Engineer: The target is a DUF7696 family protein from Pseudomonas: MNQCSWKASIVALFDGRKVLSNSPEYRAECEARHLLGKPFSRQVQMLERIAQQRGAAALAELKATMTNVEPAFVLDLPEKPQRLAYLARIEFVTGQKRADQLRTHILQLHERRQNSNQDPIRQHE

The starting design is a 92-residue minibinder: MTKKEIAEIAEAVLKELIKVIGKYFKDDLKEYISELSGDDESSSIEKLKILLFIFMDVLIEVRNNNPDYSPPIDDISKKIRKLLKKLEEEKD

In silico complex, binder last:
């Protein structure tokens, strides 16, 4: 019954909300993750094309989604050296202040995920 | 900033990039720049921003592969960050 591959599945957004895999919210996060995985020059080129094709409002929404998803994107990189290399790249391109802010958000998300996994009694989430 | 001032800054950044690190990654830099030569028309400001991000991507690779070059590479990156910030303000 739960094995139908053409049915939408339940997935988690960056903030933990559960949505269907075919939802606009999930598609937006997938697009944001795809962009975040590219070199910065490619991100700029792709964002410029999106502005031309879909307009300024769509660009602004995608940029906001990229910012919101970025801590989860980095934390989900499979190896610690990859996560550290990402932060070093952010520091190099955008400066230490922005890199420190991202590091703080990553640590906050990590703590939230650990507390959720280690909560033996659910009270009021 | 005028278009002439933007072009002069871009040329200065390109010359410094070539002088400081070009002999180590000349072929790689040429490859990155050739990828920028797409067919899409864009404003000169947007083309310059893309070029500057290509240089940043190249500089990241050079720094990762050559840690001893970090001080001059970091100095160049600070100048490029200031240029990128000015280019964003120009669209206002």

Where do they meet?

Analyst: On a mostly helical site with two parts. One stretch of the target runs from P39 to Q52 and mixes hydrophobic F40 and V44 with polar S41, Q45, E48 and R49. The other runs from A85 to G95 and includes F92 and V93. The binder's helix 3 spans both, while helix 4 meets the second. All the structures and binding effects here are computed, not measured.

Engineer: The first candidate combines S42H, M56F and S77Y. How does it fare?

Analyst: Predicted binding is weaker. Binder M56 originally rests on target F92 and V93, binder S77 also touches F92, and loop residue S42 has no stable contact. The candidate yields no reliable pose. Two new aromatic rings may crowd F92, but no mutation is tested alone.

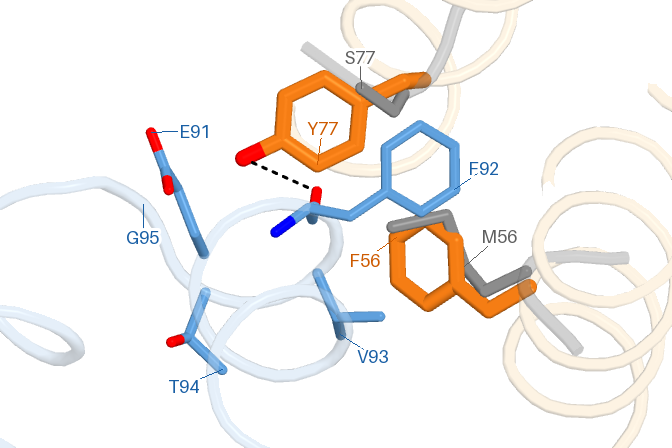
S77Y and M56F near target F92 and V93, with old side chains gray, new ones orange and target residues blue. Only one of the repeated predictions is pictured each time, with dashes for its possible hydrogen bonds; the text follows the consensus of the predictions, so the two can differ.

Engineer: What about G38N, in helix 2?

Analyst: The prediction is essentially unchanged, so the starting design remains the incumbent. Neither glycine nor asparagine holds a contact with the target. Binder Y32 does settle against target S41 and R42, without a clear benefit.

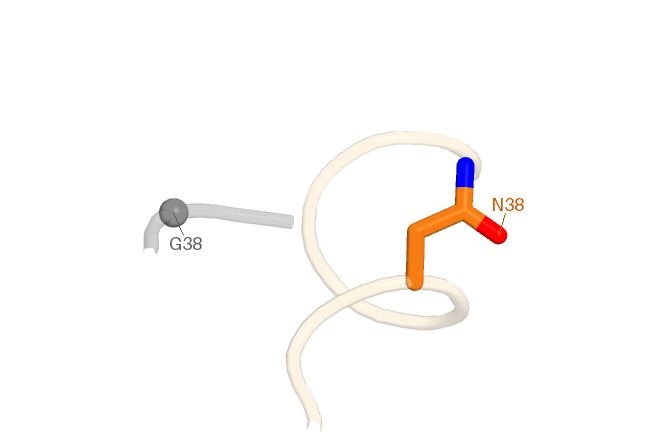
G38N, with no target residue near enough to draw.

Engineer: And F53W, L59V and I60M, all in helix 3?

Analyst: The calculation disfavors them. In the incumbent, binder F53 lies against target F40, S41, V44 and V93, while L59 touches target F92 and I60 touches R89 and F92. The candidate has no dependable pose. Tryptophan may be too bulky there, though either companion mutation could be responsible.

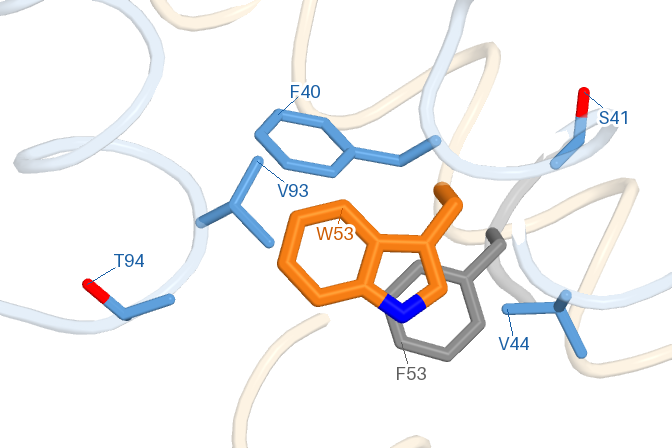
F53W overlaid on the earlier pose, beside target F40, S41, V44 and V93.

Engineer: What does A10I do in helix 1?

Analyst: Its predicted effect is neutral, and it is not kept. Binder position 10 makes no lasting target contact with either side chain. A salt bridge appears between binder E31 and target R49, but brings no evident gain.

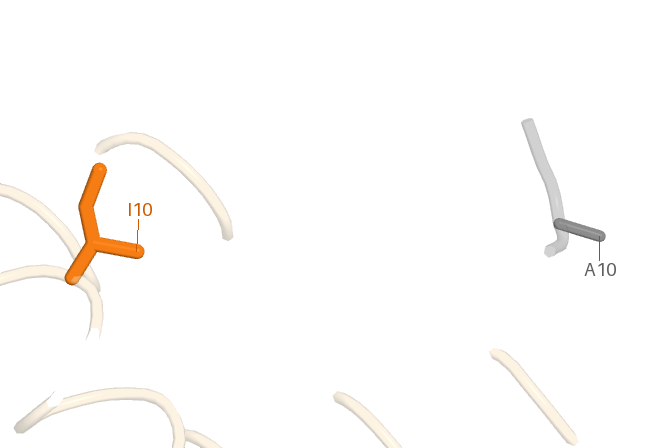
A10I, with no target residue within drawing range.

Engineer: How about R81L in helix 4?

Analyst: It is predicted to bind worse. Binder R81 hydrogen-bonds to the backbone of target F92 and lies along V93, T94 and G95. With leucine, no trustworthy pose emerges. Backbone carbonyls near a helix end often lack partners, and leucine's side chain cannot donate a hydrogen bond, which plausibly explains the loss.

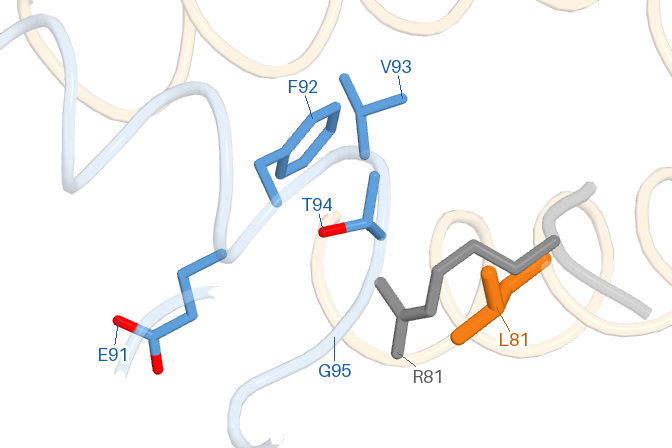
R81L overlaid on the earlier pose, by target F92, V93, T94 and G95.

Engineer: Suppose R81A comes with I54L and I73V?

Analyst: The predicted effect is negative. Binder I54 originally touches target S41 and binder I73 touches F92, but the candidate's placement is too uncertain to read new contacts. Alanine, like leucine, removes the hydrogen-bond donor at 81. That is a likely contributor, although it is not isolated here.

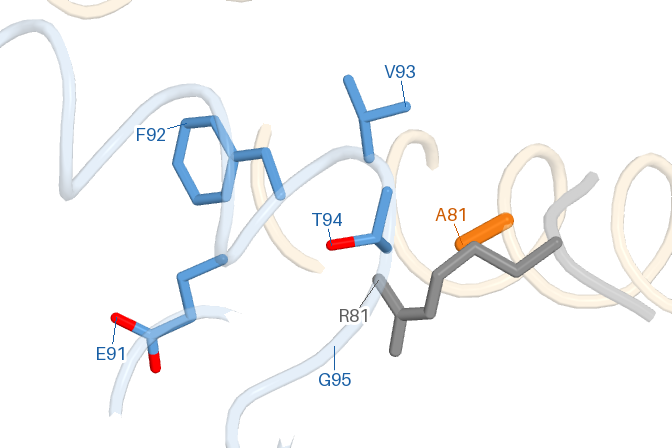
R81A near target F92, V93, T94 and G95.

Engineer: What happens with E41S, F53L and I60F?

Analyst: This candidate is favored by the calculation and becomes the incumbent. Binder L53 keeps target S41 and V44, though in this pose it gives up F40 and V93. Binder F60 retains target R89 and F92 and adds A88. Binder position 41 has no stable contact before or after, and binder E46 no longer sits close to the like charge of target E48. Moving the aromatic bulk along helix 3 may improve the fit, but the three mutations share the credit.

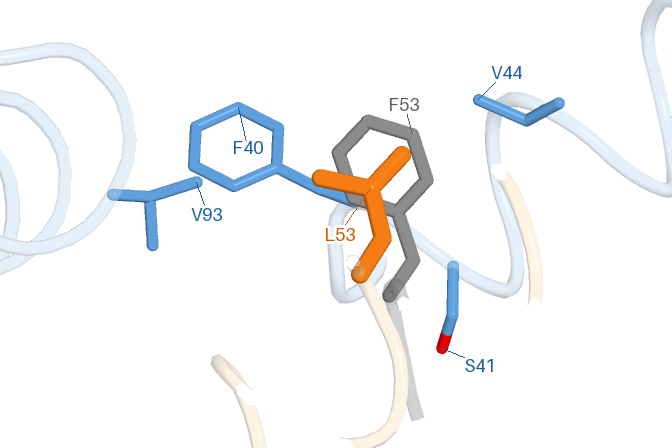
F53L beside target F40, S41, V44 and V93.

Engineer: On that background, what does E46L do?

Analyst: Predicted binding is stronger, and the mutation is carried forward. Binder E46 only grazes target E48, whereas leucine packs against it. Glutamate has a nonpolar stem beneath its charged tip, and leucine can probably cover that stem without bringing another negative charge near.

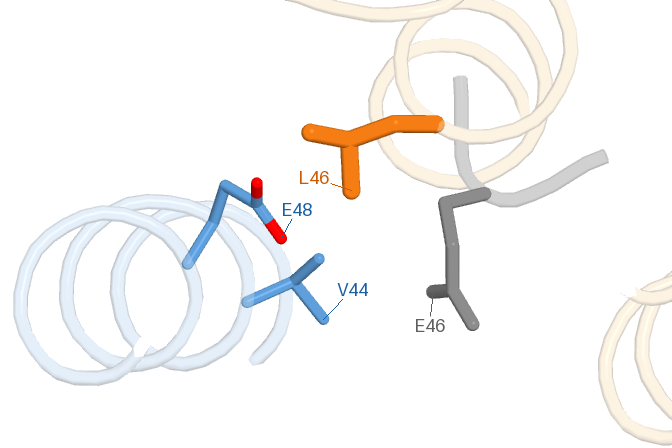
E46L next to target V44 and E48.

Engineer: And Y24E, D75S and R81K together?

Analyst: They are predicted to bind worse than the incumbent. Binder K81 preserves the hydrogen bond to the target F92 backbone and the contact with V93, but loses T94 and G95. Arginine's broad, flat end may cover this spot better. Binder positions 24 and 75 stay off the target, yet could affect the binder's own fold.

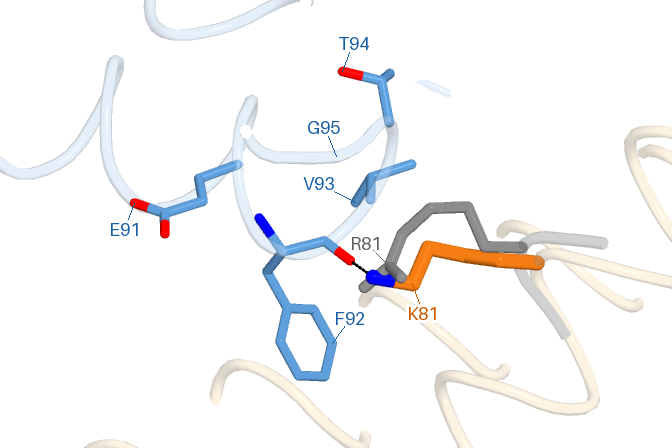
R81K alongside target F92, V93, T94 and G95.

Engineer: What comes of L53M, D57A and F60M?

Analyst: The predicted effect is strongly negative. In the incumbent, binder L53 rests on target F40, S41 and V44, and binder F60 on A88, R89 and F92. Binder D57, which initially hydrogen-bonds to target S41, now only brushes that area. No convincing pose survives. Flexible methionines may fill these places less firmly, but losing the aspartate could matter too.

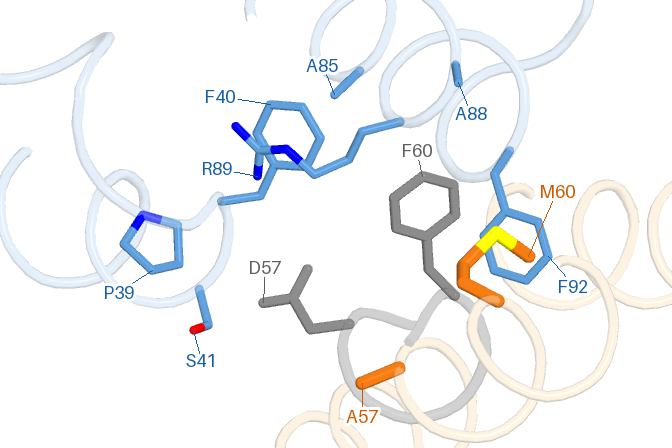
F60M and D57A overlaid on the earlier pose, near target F40, S41, A88, R89 and F92.

Engineer: How do M56H, R63E and D74E fare?

Analyst: Predicted binding is much weaker. All three binder positions border target F92: M56 and R63 lie against it, M56 also meets V93, and D74 makes only glancing contact. The candidate cannot be placed reliably. Polar histidine and a shorter, acidic side chain at 63 may be poor neighbors for that ring, though their effects cannot be separated.

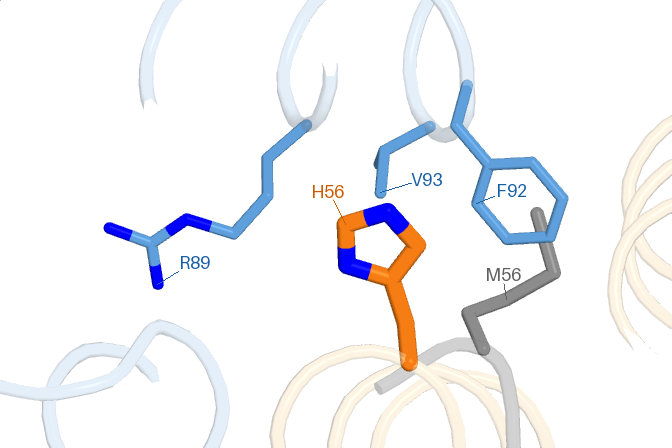
M56H near target R89, F92 and V93.

Engineer: What about V13L, D39E and S42F?

Analyst: This candidate is predicted to bind better and takes over as incumbent. Two binder loop positions that had no stable contact now engage: E39 forms a salt bridge with target R49, and F42 lies across target Q45, E48 and R49. Glutamate's extra length and a ring against those long side chains plausibly help. Binder Y32 also gains hydrogen bonds to target S41 and the R42 backbone, while binder R81 loses G95. Binder L13 stays off the target, and individual contributions are unresolved.

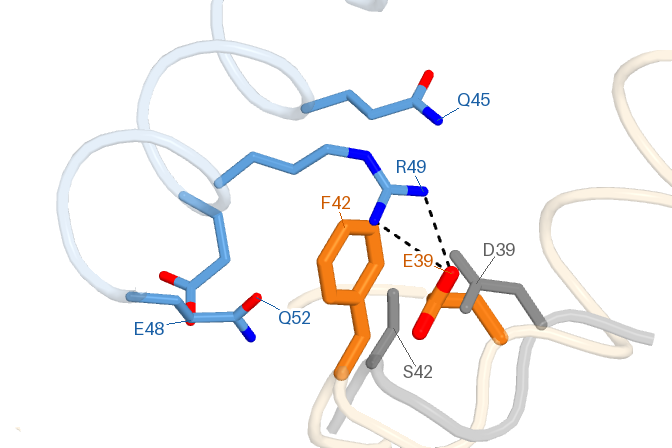
S42F and D39E beside target Q45, E48, R49 and Q52.

Engineer: What does I73V do by itself?

Analyst: Predicted binding is about level, so the incumbent stays. Valine touches target F92 just as isoleucine does, suggesting that binder position 73 tolerates a slightly smaller hydrophobic side chain.

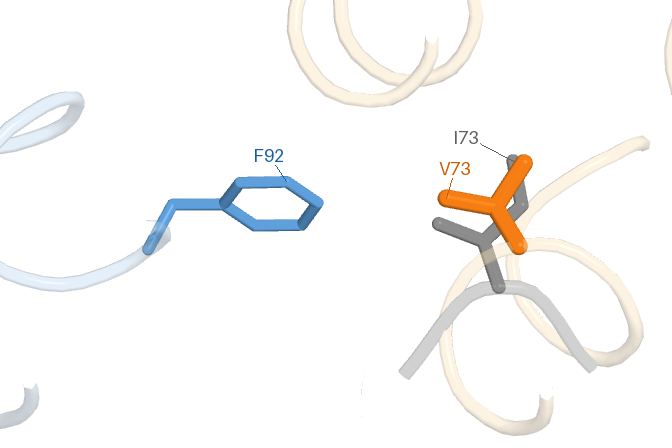
I73V next to target F92.

Engineer: And K19A, G22T and D74F?

Analyst: The set is disfavored by the calculation. Binder D74 skims target F92, but phenylalanine finds no stable contact. Binder positions 19 and 22 remain off the interface, and binder R81 regains target G95. These contacts do not explain the decline.

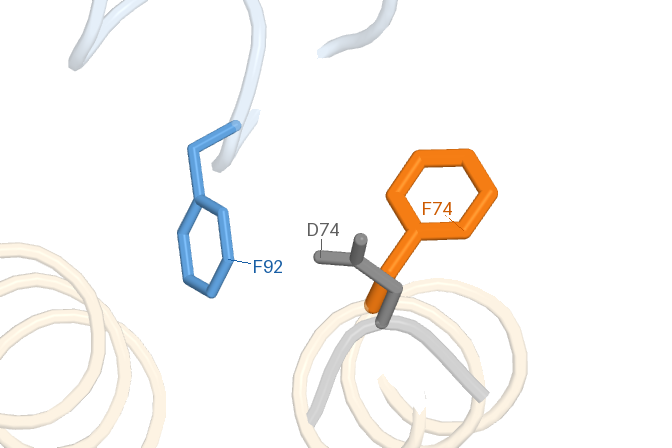
D74F shown with target F92.

Engineer: What about L53K?

Analyst: Its predicted effect is negative. Binder L53 sits on target F40, S41 and V44, whereas lysine holds no target contact and the binder adopts another pose. Burying a charge against this largely hydrophobic patch is probably too costly.

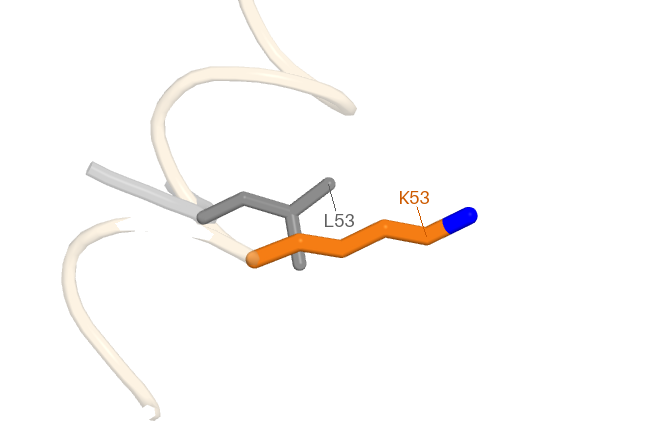
L53K with the old binder overlaid on the new pose and no target residue near enough to draw.

Engineer: And E39A, F42D and K49R in the binder?

Analyst: That candidate is predicted to bind far worse. The binder's salt bridge from E39 to target R49 disappears, as do its F42 contacts with target Q45, E48 and R49 and its K49 contact with target V44. The pose changes, and none of the replacements holds onto the target. This fits an important role for the loop, although K49R may contribute.

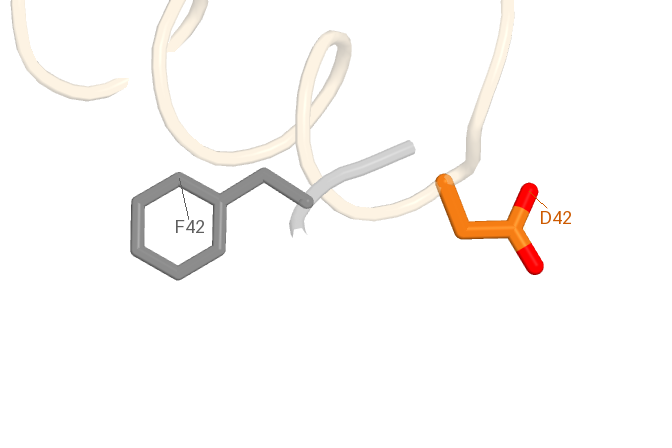
F42D with the old binder overlaid on the new pose and no target residue in drawing range.

Engineer: Which design comes out best overall?

Analyst: The one carrying V13L, D39E, E41S, S42F, E46L, F53L and I60F. It is predicted to bind far better than the starting design, with a confidently modelled interface. Its sequence is: MTKKEIAEIAEALLKELIKVIGKYFKDDLKEYISELSGEDSFSSILKLKILLLIFMDVLFEVRNNNPDYSPPIDDISKKIRKLLKKLEEEKD

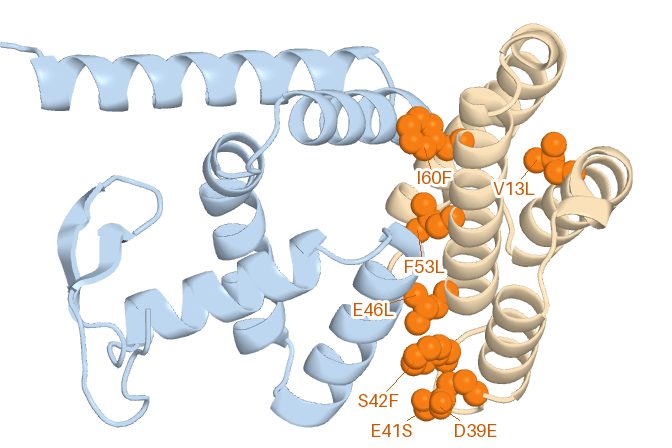
The final complex, with the target pale blue, the binder pale orange and side chains that differ from the start as orange spheres.

Engineer: So what does this target want from a binder?

Analyst: The predictions favor enclosing target F92 with binder M56, L59, F60, R63, S77 and isoleucine or valine at 73, while R81 hydrogen-bonds to its backbone. Across the site, they favor hydrophobic binder residues: L53 on target F40 and V44, I50 on V44 and Q45, and L46 against E48. Binder K49 also rests on target V44.

The best model extends this with binder F42 across target Q45, E48 and R49, and an acidic binder E39 paired with R49. Binder Y32 hydrogen-bonds to target S41, Q45 and the R42 backbone, and binder S41 to target Q52. Most of these choices are supported as groups or by contacts alone.

The clearest computed warnings are against lysine at binder position 53, leucine at 81 and keeping glutamate at 46. Combined mutations also argue, less specifically, against crowding target F92 with rings at binder 56 and 77, making its neighbors polar or acidic, and stripping the binder's loop of E39 and F42.